Q: How can a binder cover exposed hydrophobic side chains on a helix, strands and a loop while accommodating the charged residues around them? That is the problem at this site on a DUF2922 family protein from Bacillota.

The target sequence is: MKVLELKFDTEIGKIVTISISDPKPNLTPDQIKTAMTAIIDSDVFHKEGYKFTAINQARIVARDVTEFDLMS

The starting binder, a 125-residue nanobody, is: QVQLQESGGGLVQAGGSLRLSCTTSGFISEFMLLSWFRQAPGEEREFVGAIIIAFDFPDYADSVKGRFTISRDNAKNTFYLQMNSLKTEDTAVYYCAALKRIDDSGNPDPFEKYWGQGTQVTVSS

A model of the two together, with the target as the first chain:
Amino acid sequence: MKVLELKFDTEIGKIVTISISDPKPNLTPDQIKTAMTAIIDSDVFHKEGYKFTAINQARIVARDVTEFDLMS
Amino acid sequence: QVQLQESGGGLVQAGGSLRLSCTTSGFISEFMLLSWFRQAPGEEREFVGAIIIAFDFPDYADSVKGRFTISRDNAKNTFYLQMNSLKTEDTAVYYCAALKRIDDSGNPDPFEKYWGQGTQVTVSS
Repeated sequence: MKVLELKFDTEIGKIVTISISDPKPNLTPDQIKTAMTAIIDSDVFHKEGYKFTAINQARIVARDVTEFDLMS
Repeated sequence: QVQLQESGGGLVQAGGSLRLSCTTSGFISEFMLLSWFRQAPGEEREFVGAIIIAFDFPDYADSVKGRFTISRDNAKNTFYLQMNSLKTEDTAVYYCAALKRIDDSGNPDPFEKYWGQGTQVTVSS
């Protein structure tokens, strides 16, 4: 299905991603920016021990799968 | 000014369950983040978990993942920490916290952080 990827810069230059499965369908860029800014300001999301310093990117990644029935 | 009040702490046997509540004086839907922390004697305050309101997305510390669940009841302005399969290592004072956007039209979305007073959870062997 769809995954919302939130990418953050960190103090050491590594980019860290928070991935959210099946995001709400009507998220606006402003809502996403506001939430990412809140995540940074909270200083509670230290993924792999790194403090987030800035928004890097946000994107939705969608995967389509077609399976063929080979068991009949 | 937002006020947070924890309840539901107490003494429980290892392997047991407890549900903590955090009641807010503001509307739950107006917060950006709702979170739980804990502090054992002689230790630093430790992140337990949070829910990102805009995405309805919870995240947990590795030490509690699969055992603890954050939920909320917007009508009661309350969010919860359901703690299952409790261990003696979970003994701590548990704090709820919230991050709220300060209304300031035309400005970047500044935030203010609020803390509860804490509730003791003691897990006996």

A: Its modelled interface is largely nonpolar. Binder loops CDR1 and CDR3 lie against the helix around target A38, CDR2 reaches the strands, and the framework meets target V44. Numbering is sequential along each chain, without an antibody scheme. All structures and binding changes here are computed, and none is confirmed by measurement.

Q: True or false: in the first round, the binder mutations F57H/D59R/F111E change binding very little.

A: False; predicted binding deteriorates. Originally, binder F57 rests on target I18 and I20, binder D59 forms a salt bridge with target K47, and binder F111 covers target T37, A38 and D41. The variant has no reliable pose, but replacing hydrophobic rings and bringing like charges together could both hurt.

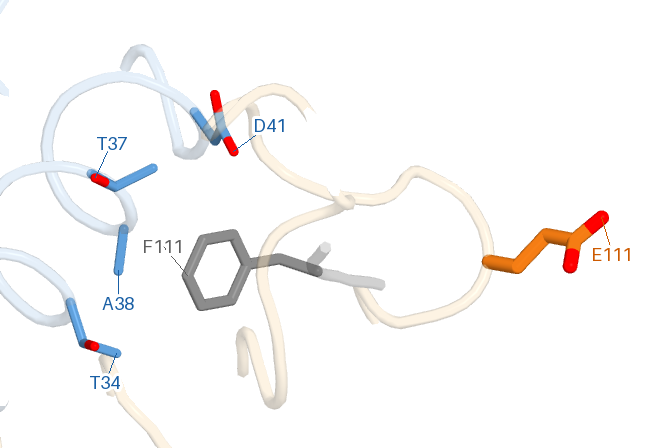
F111E overlaid on the earlier pose, with the old side chain gray, the new one orange, and target T34, T37, A38 and D41 blue. In every panel, a dashed line is a polar contact in that particular model; the text follows the consensus of the predictions, so the two can differ.

Q: How does M32W/F111I change affinity?

A: It probably lowers it, by prediction. Binder M32 and F111 both start against target A38. The new contacts are uncertain, though tryptophan may crowd the helix while isoleucine covers less of it.

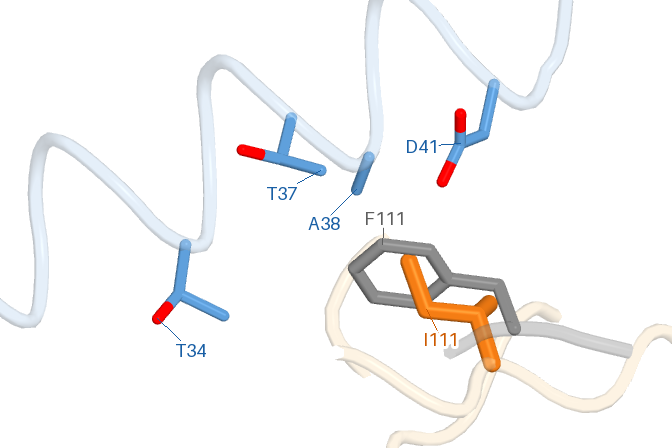
F111I beside target T34, T37, A38 and D41.

Q: Rate F55I/F57K as a modification.

A: Most likely harmful to predicted binding. Binder F55 occupies a pocket of target L4, L6, I20, L27, I32 and A35, with binder F57 on the adjoining strand. The variant cannot be placed confidently; a smaller side chain and a charge plausibly suit these nonpolar surfaces poorly.

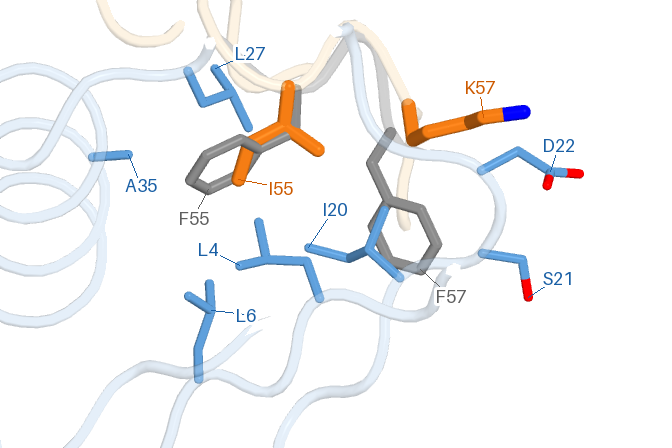
F55I/F57K with target L4, L6, I20, S21, D22, L27 and A35.

Q: Is I53L/D56R likely to strengthen binding?

A: No, it is predicted to weaken it. Both original binder residues only graze target K24. Arginine might repel that lysine, but without a dependable pose this is conjecture.

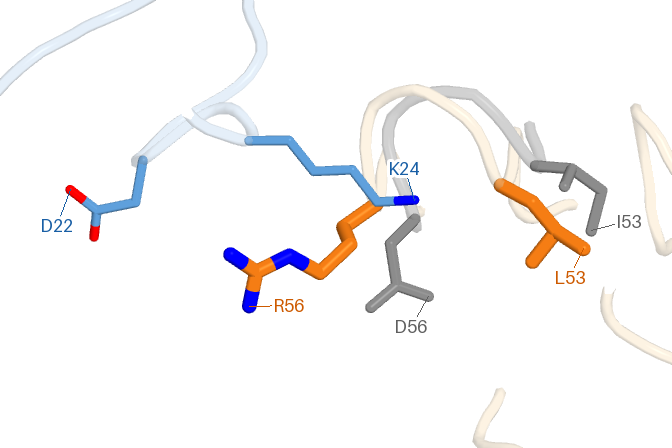
I53L/D56R near target D22 and K24.

Q: If I52L/D56E were made, would binding suffer?

A: Yes, modelled binding suffers, so the start remains the best design so far. Binder I52 sits against target I39 and F45, while binder D56 brushes target K24. Both mutations preserve chemistry and alter shape, but no trustworthy pose shows which matters.

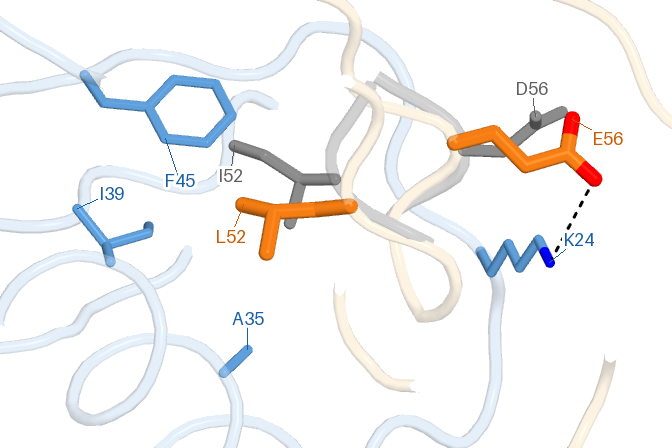
I52L/D56E with target K24, A35, I39 and F45.

Q: True or false: F55P/F57V/D59Y changes binding very little.

A: False; computed binding declines. The binder gives up its pocket ring, its strand-covering ring and the charge paired with target K47. Any of these could matter, and the new arrangement is unresolved.

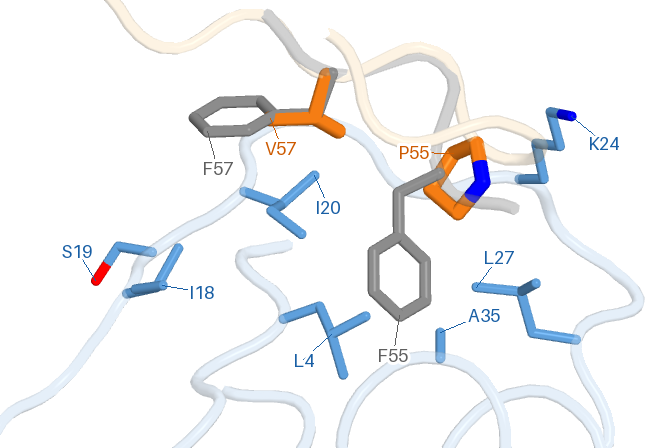
F55P/F57V overlaid on the earlier pose, near target L4, I18, I20, L27 and A35.

Q: How does L33I/A54V change affinity?

A: It raises predicted affinity greatly, giving a new best design so far. Binder L33 touches target F45, whereas I33 reaches target A38 and I39. Binder A54 has only glancing contacts, whereas V54 makes a backbone hydrogen bond to target K24. Binder M32 also gains target A35. The beta-branched side chains may seat both loops better, though neither mutation can take sole credit.

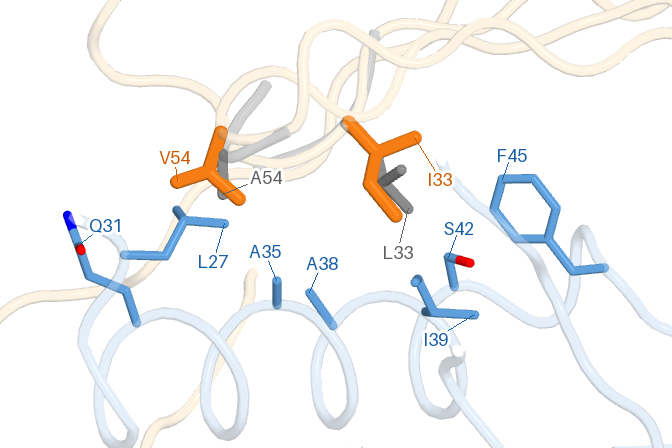
L33I/A54V with target L27, Q31, A35, A38, I39 and F45.

Q: Rate F55L/L99F, made on top of L33I/A54V.

A: Very harmful, the prediction says. Binder L55 keeps target I20, L27 and A35 but loses L4, L6 and I32, suggesting an underfilled pocket. Binder position 99 trades target A38 for D41, and binder M32, I33 and R101 each lose helix contact.

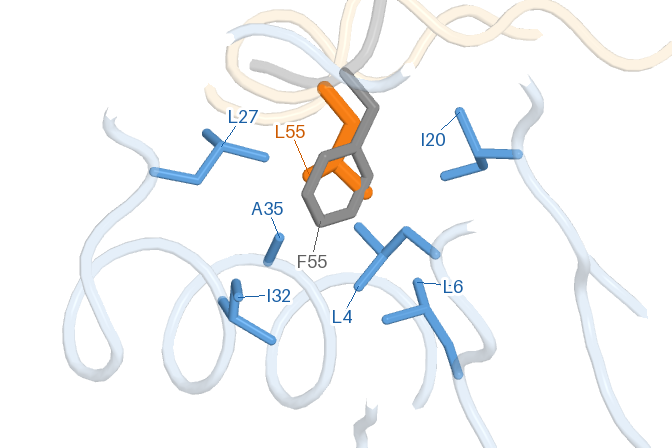
F55L among target L4, L6, I20, L27, I32 and A35.

Q: Is F55L/F57Y/L99F likely to strengthen binding?

A: No, predicted binding is far weaker. Binder Y57 preserves the strand contacts, but L55 again reaches only part of the pocket. Binder position 99 exchanges target A38 for V44, and the hydrogen bond to target K24 disappears.

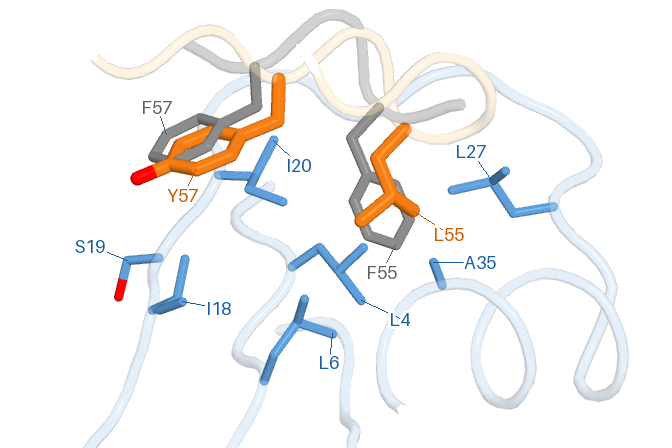
F55L/F57Y with target L4, L6, I18, I20, L27 and A35.

Q: Would binding suffer with F55L/D109P?

A: Yes, it is expected to. Binder position 109 has no persistent target contact before or after, while L55 loses target L4, L6 and I32. The pocket seems the likelier cause.

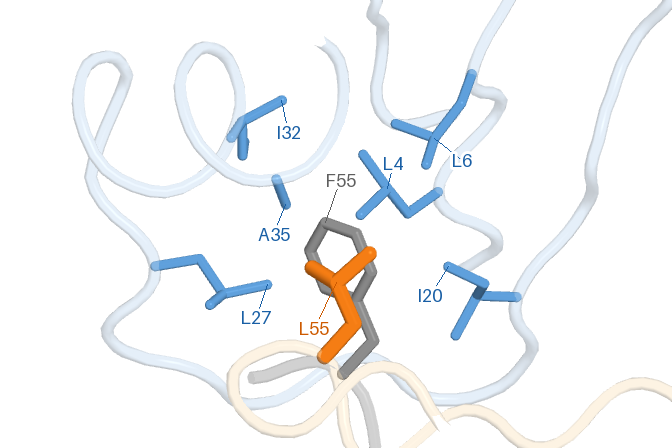
F55L beside target L4, L6, I20, L27, I32 and A35.

Q: True or false: compared with the best design so far, I53V/F55L changes binding very little.

A: False; modelled binding deteriorates sharply. Binder position 53 skims target K24 either way. The same pocket contacts go, and binder M32 and I33 lose target A35 and I39 respectively, so the disturbance may spread to CDR1.

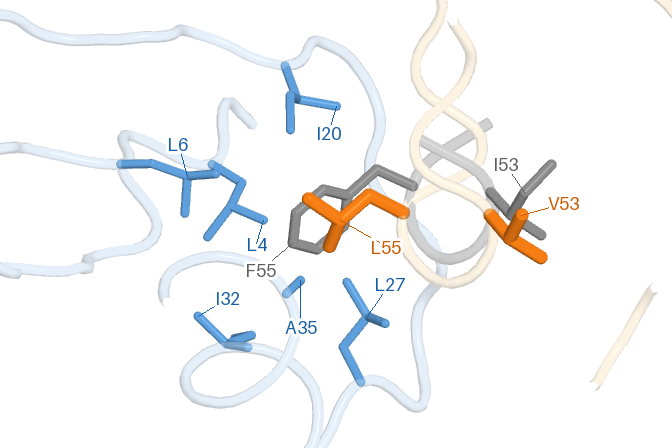
I53V/F55L with target L4, L6, I20, L27, I32 and A35.

Q: What does A50E/F111Y do to affinity?

A: It lowers predicted affinity greatly. Binder A50 touches target F45, but E50 meets target V44 instead, and binder I52 and D59 lose target F45 too. Binder Y111 lacks the contact that F111 makes with target T34. A carboxylate probably disrupts the nonpolar cluster, although the tyrosine may contribute.

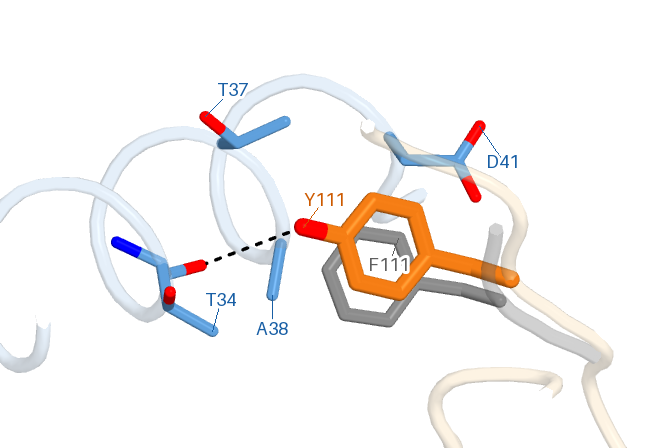
F111Y against target T34, T37, A38 and D41.

Q: How would you rate F57M/D59I?

A: Harmful, most likely, in the prediction. Binder M57 still touches target I18 and I20, and binder I59 still touches target F45, while binder M32 loses target A35. These similar contacts explain little; the flat ring or the negative charge may be missed.

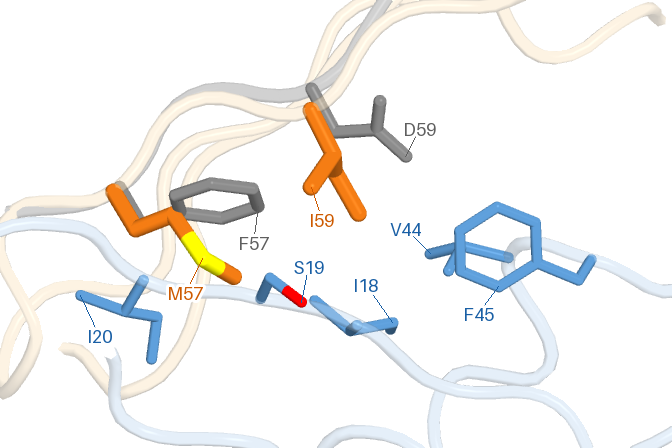
F57M/D59I with target I18, S19, I20, V44 and F45.

Q: Is L99F/K113Y likely to strengthen binding?

A: Yes, predicted binding improves, and both mutations carry forward. Binder F99 keeps target A38 and S42 and adds D41. Binder K113 only brushes target S42 and V44 at this stage, whereas Y113 lies against target S42 and hydrogen-bonds to its backbone. The rings may jointly cover the helix end, outweighing a lost contact between binder R101 and target T34. The earlier losses with L99F both include F55L, which could mask a benefit.

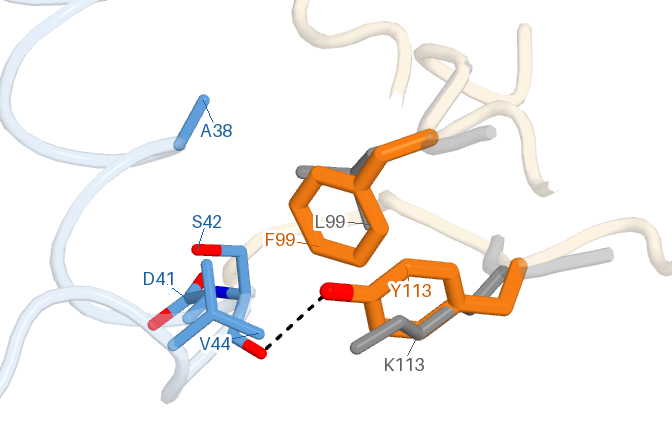
L99F/K113Y beside target A38, D41, S42 and V44.

Q: If F57Y/P108R/D109P were added, would binding suffer?

A: No, computed binding actually improves, making this the best design so far. Binder Y57 keeps target I18 and I20, and binder position 108 has no lasting contact either way. Binder D109 now lies near target D41, so proline may relieve repulsion between the acids. This round does not isolate that effect, and D109P does not rescue F55L earlier.

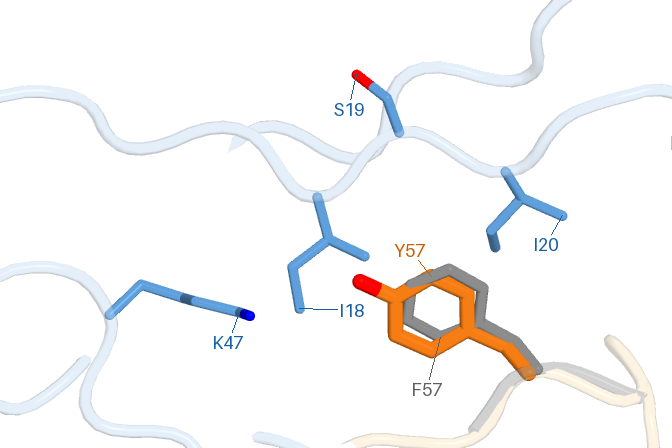
F57Y with target I18, S19, I20 and K47.

Q: True or false: on that design, F55L/N107G changes binding very little.

A: False; predicted binding worsens. Binder L55 again misses target L4, L6 and I32, while binder position 107 makes no stable contact in either form. Binder R72 also approaches the like-charged target K24.

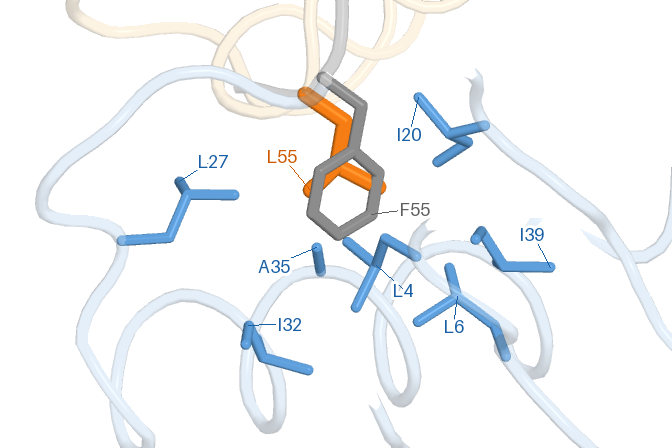
F55L among target L4, L6, I20, L27, I32, A35 and I39.

Q: How does I28T/F55L/N107G change affinity?

A: It probably lowers it, according to the model. Binder positions 28 and 107 do not engage the target consistently before or after, leaving the same lost pocket contacts as the plausible explanation.

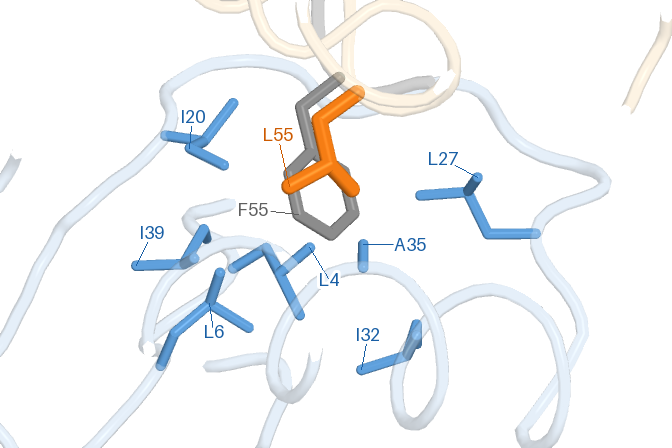
F55L with target L4, L6, I20, L27, I32, A35 and I39.

Q: Rate M32L/Y113L.

A: Most likely harmful to modelled binding. Binder L32 keeps target T34 and A38 but loses A35. Binder L113 gives up both the packing and the hydrogen bond at target S42, and the bond to target K24 also goes. Leucine may lack the reach needed at either position.

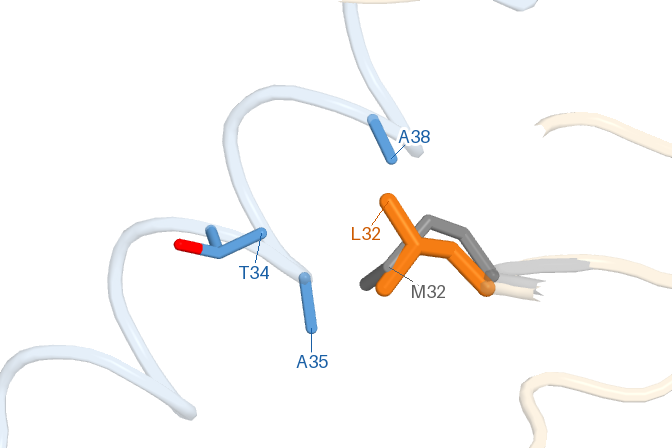
M32L against target T34, A35 and A38.

Q: Is I52V/N107G likely to strengthen binding?

A: No, it is predicted to be about neutral and is not kept. Binder V52 retains target I39 and F45. Binder F55 gains target I39, perhaps offsetting a lost hydrogen bond to target K24. N107G, still without stable contact, appears tolerable here, which further implicates F55L in the rounds combining them.

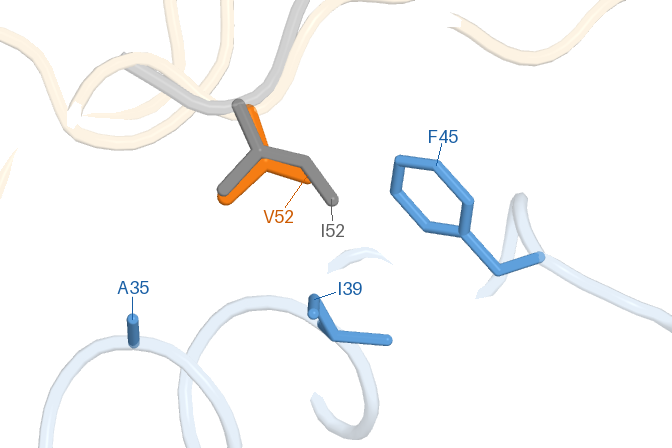
I52V beside target A35, I39 and F45.

Q: Which design is best overall?

A: The one carrying L33I/A54V/F57Y/L99F/P108R/D109P/K113Y. It is predicted to bind far better than the start, with a confidently modelled interface.

Its sequence is: QVQLQESGGGLVQAGGSLRLSCTTSGFISEFMILSWFRQAPGEEREFVGAIIIVFDYPDYADSVKGRFTISRDNAKNTFYLQMNSLKTEDTAVYYCAAFKRIDDSGNRPPFEYYWGQGTQVTVSS

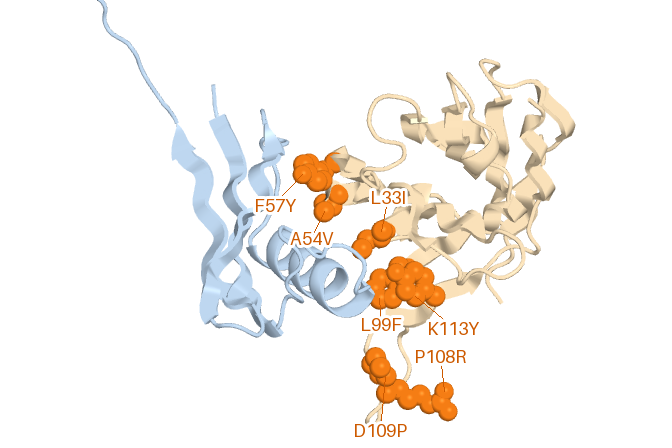
The final complex, with the target pale blue, the binder pale orange and side chains that differ from the start as orange spheres.

Q: What does this target want from a binder?

A: The predictions favor phenylalanine at binder position 55, reaching target L4, L6 and I32. Every variant replacing it fares worse, though always alongside other mutations. They also favor phenylalanine or tyrosine at binder position 57, over target I18 and I20.

Along the target helix, the preferred binder has nonpolar M32, I33, F99 and F111, with Y113 hydrogen-bonding to target S42 and the backbone of binder V54 to target K24. Around target F45, it has a small A50 and a branched isoleucine or valine at 52. Binder F37 and F47 cover target V44, and binder D59 pairs with target K47.

The predictions argue against shrinking the pocket ring, putting charges into the hydrophobic patches, and placing acids near target D41 or bases near target K24 and K47.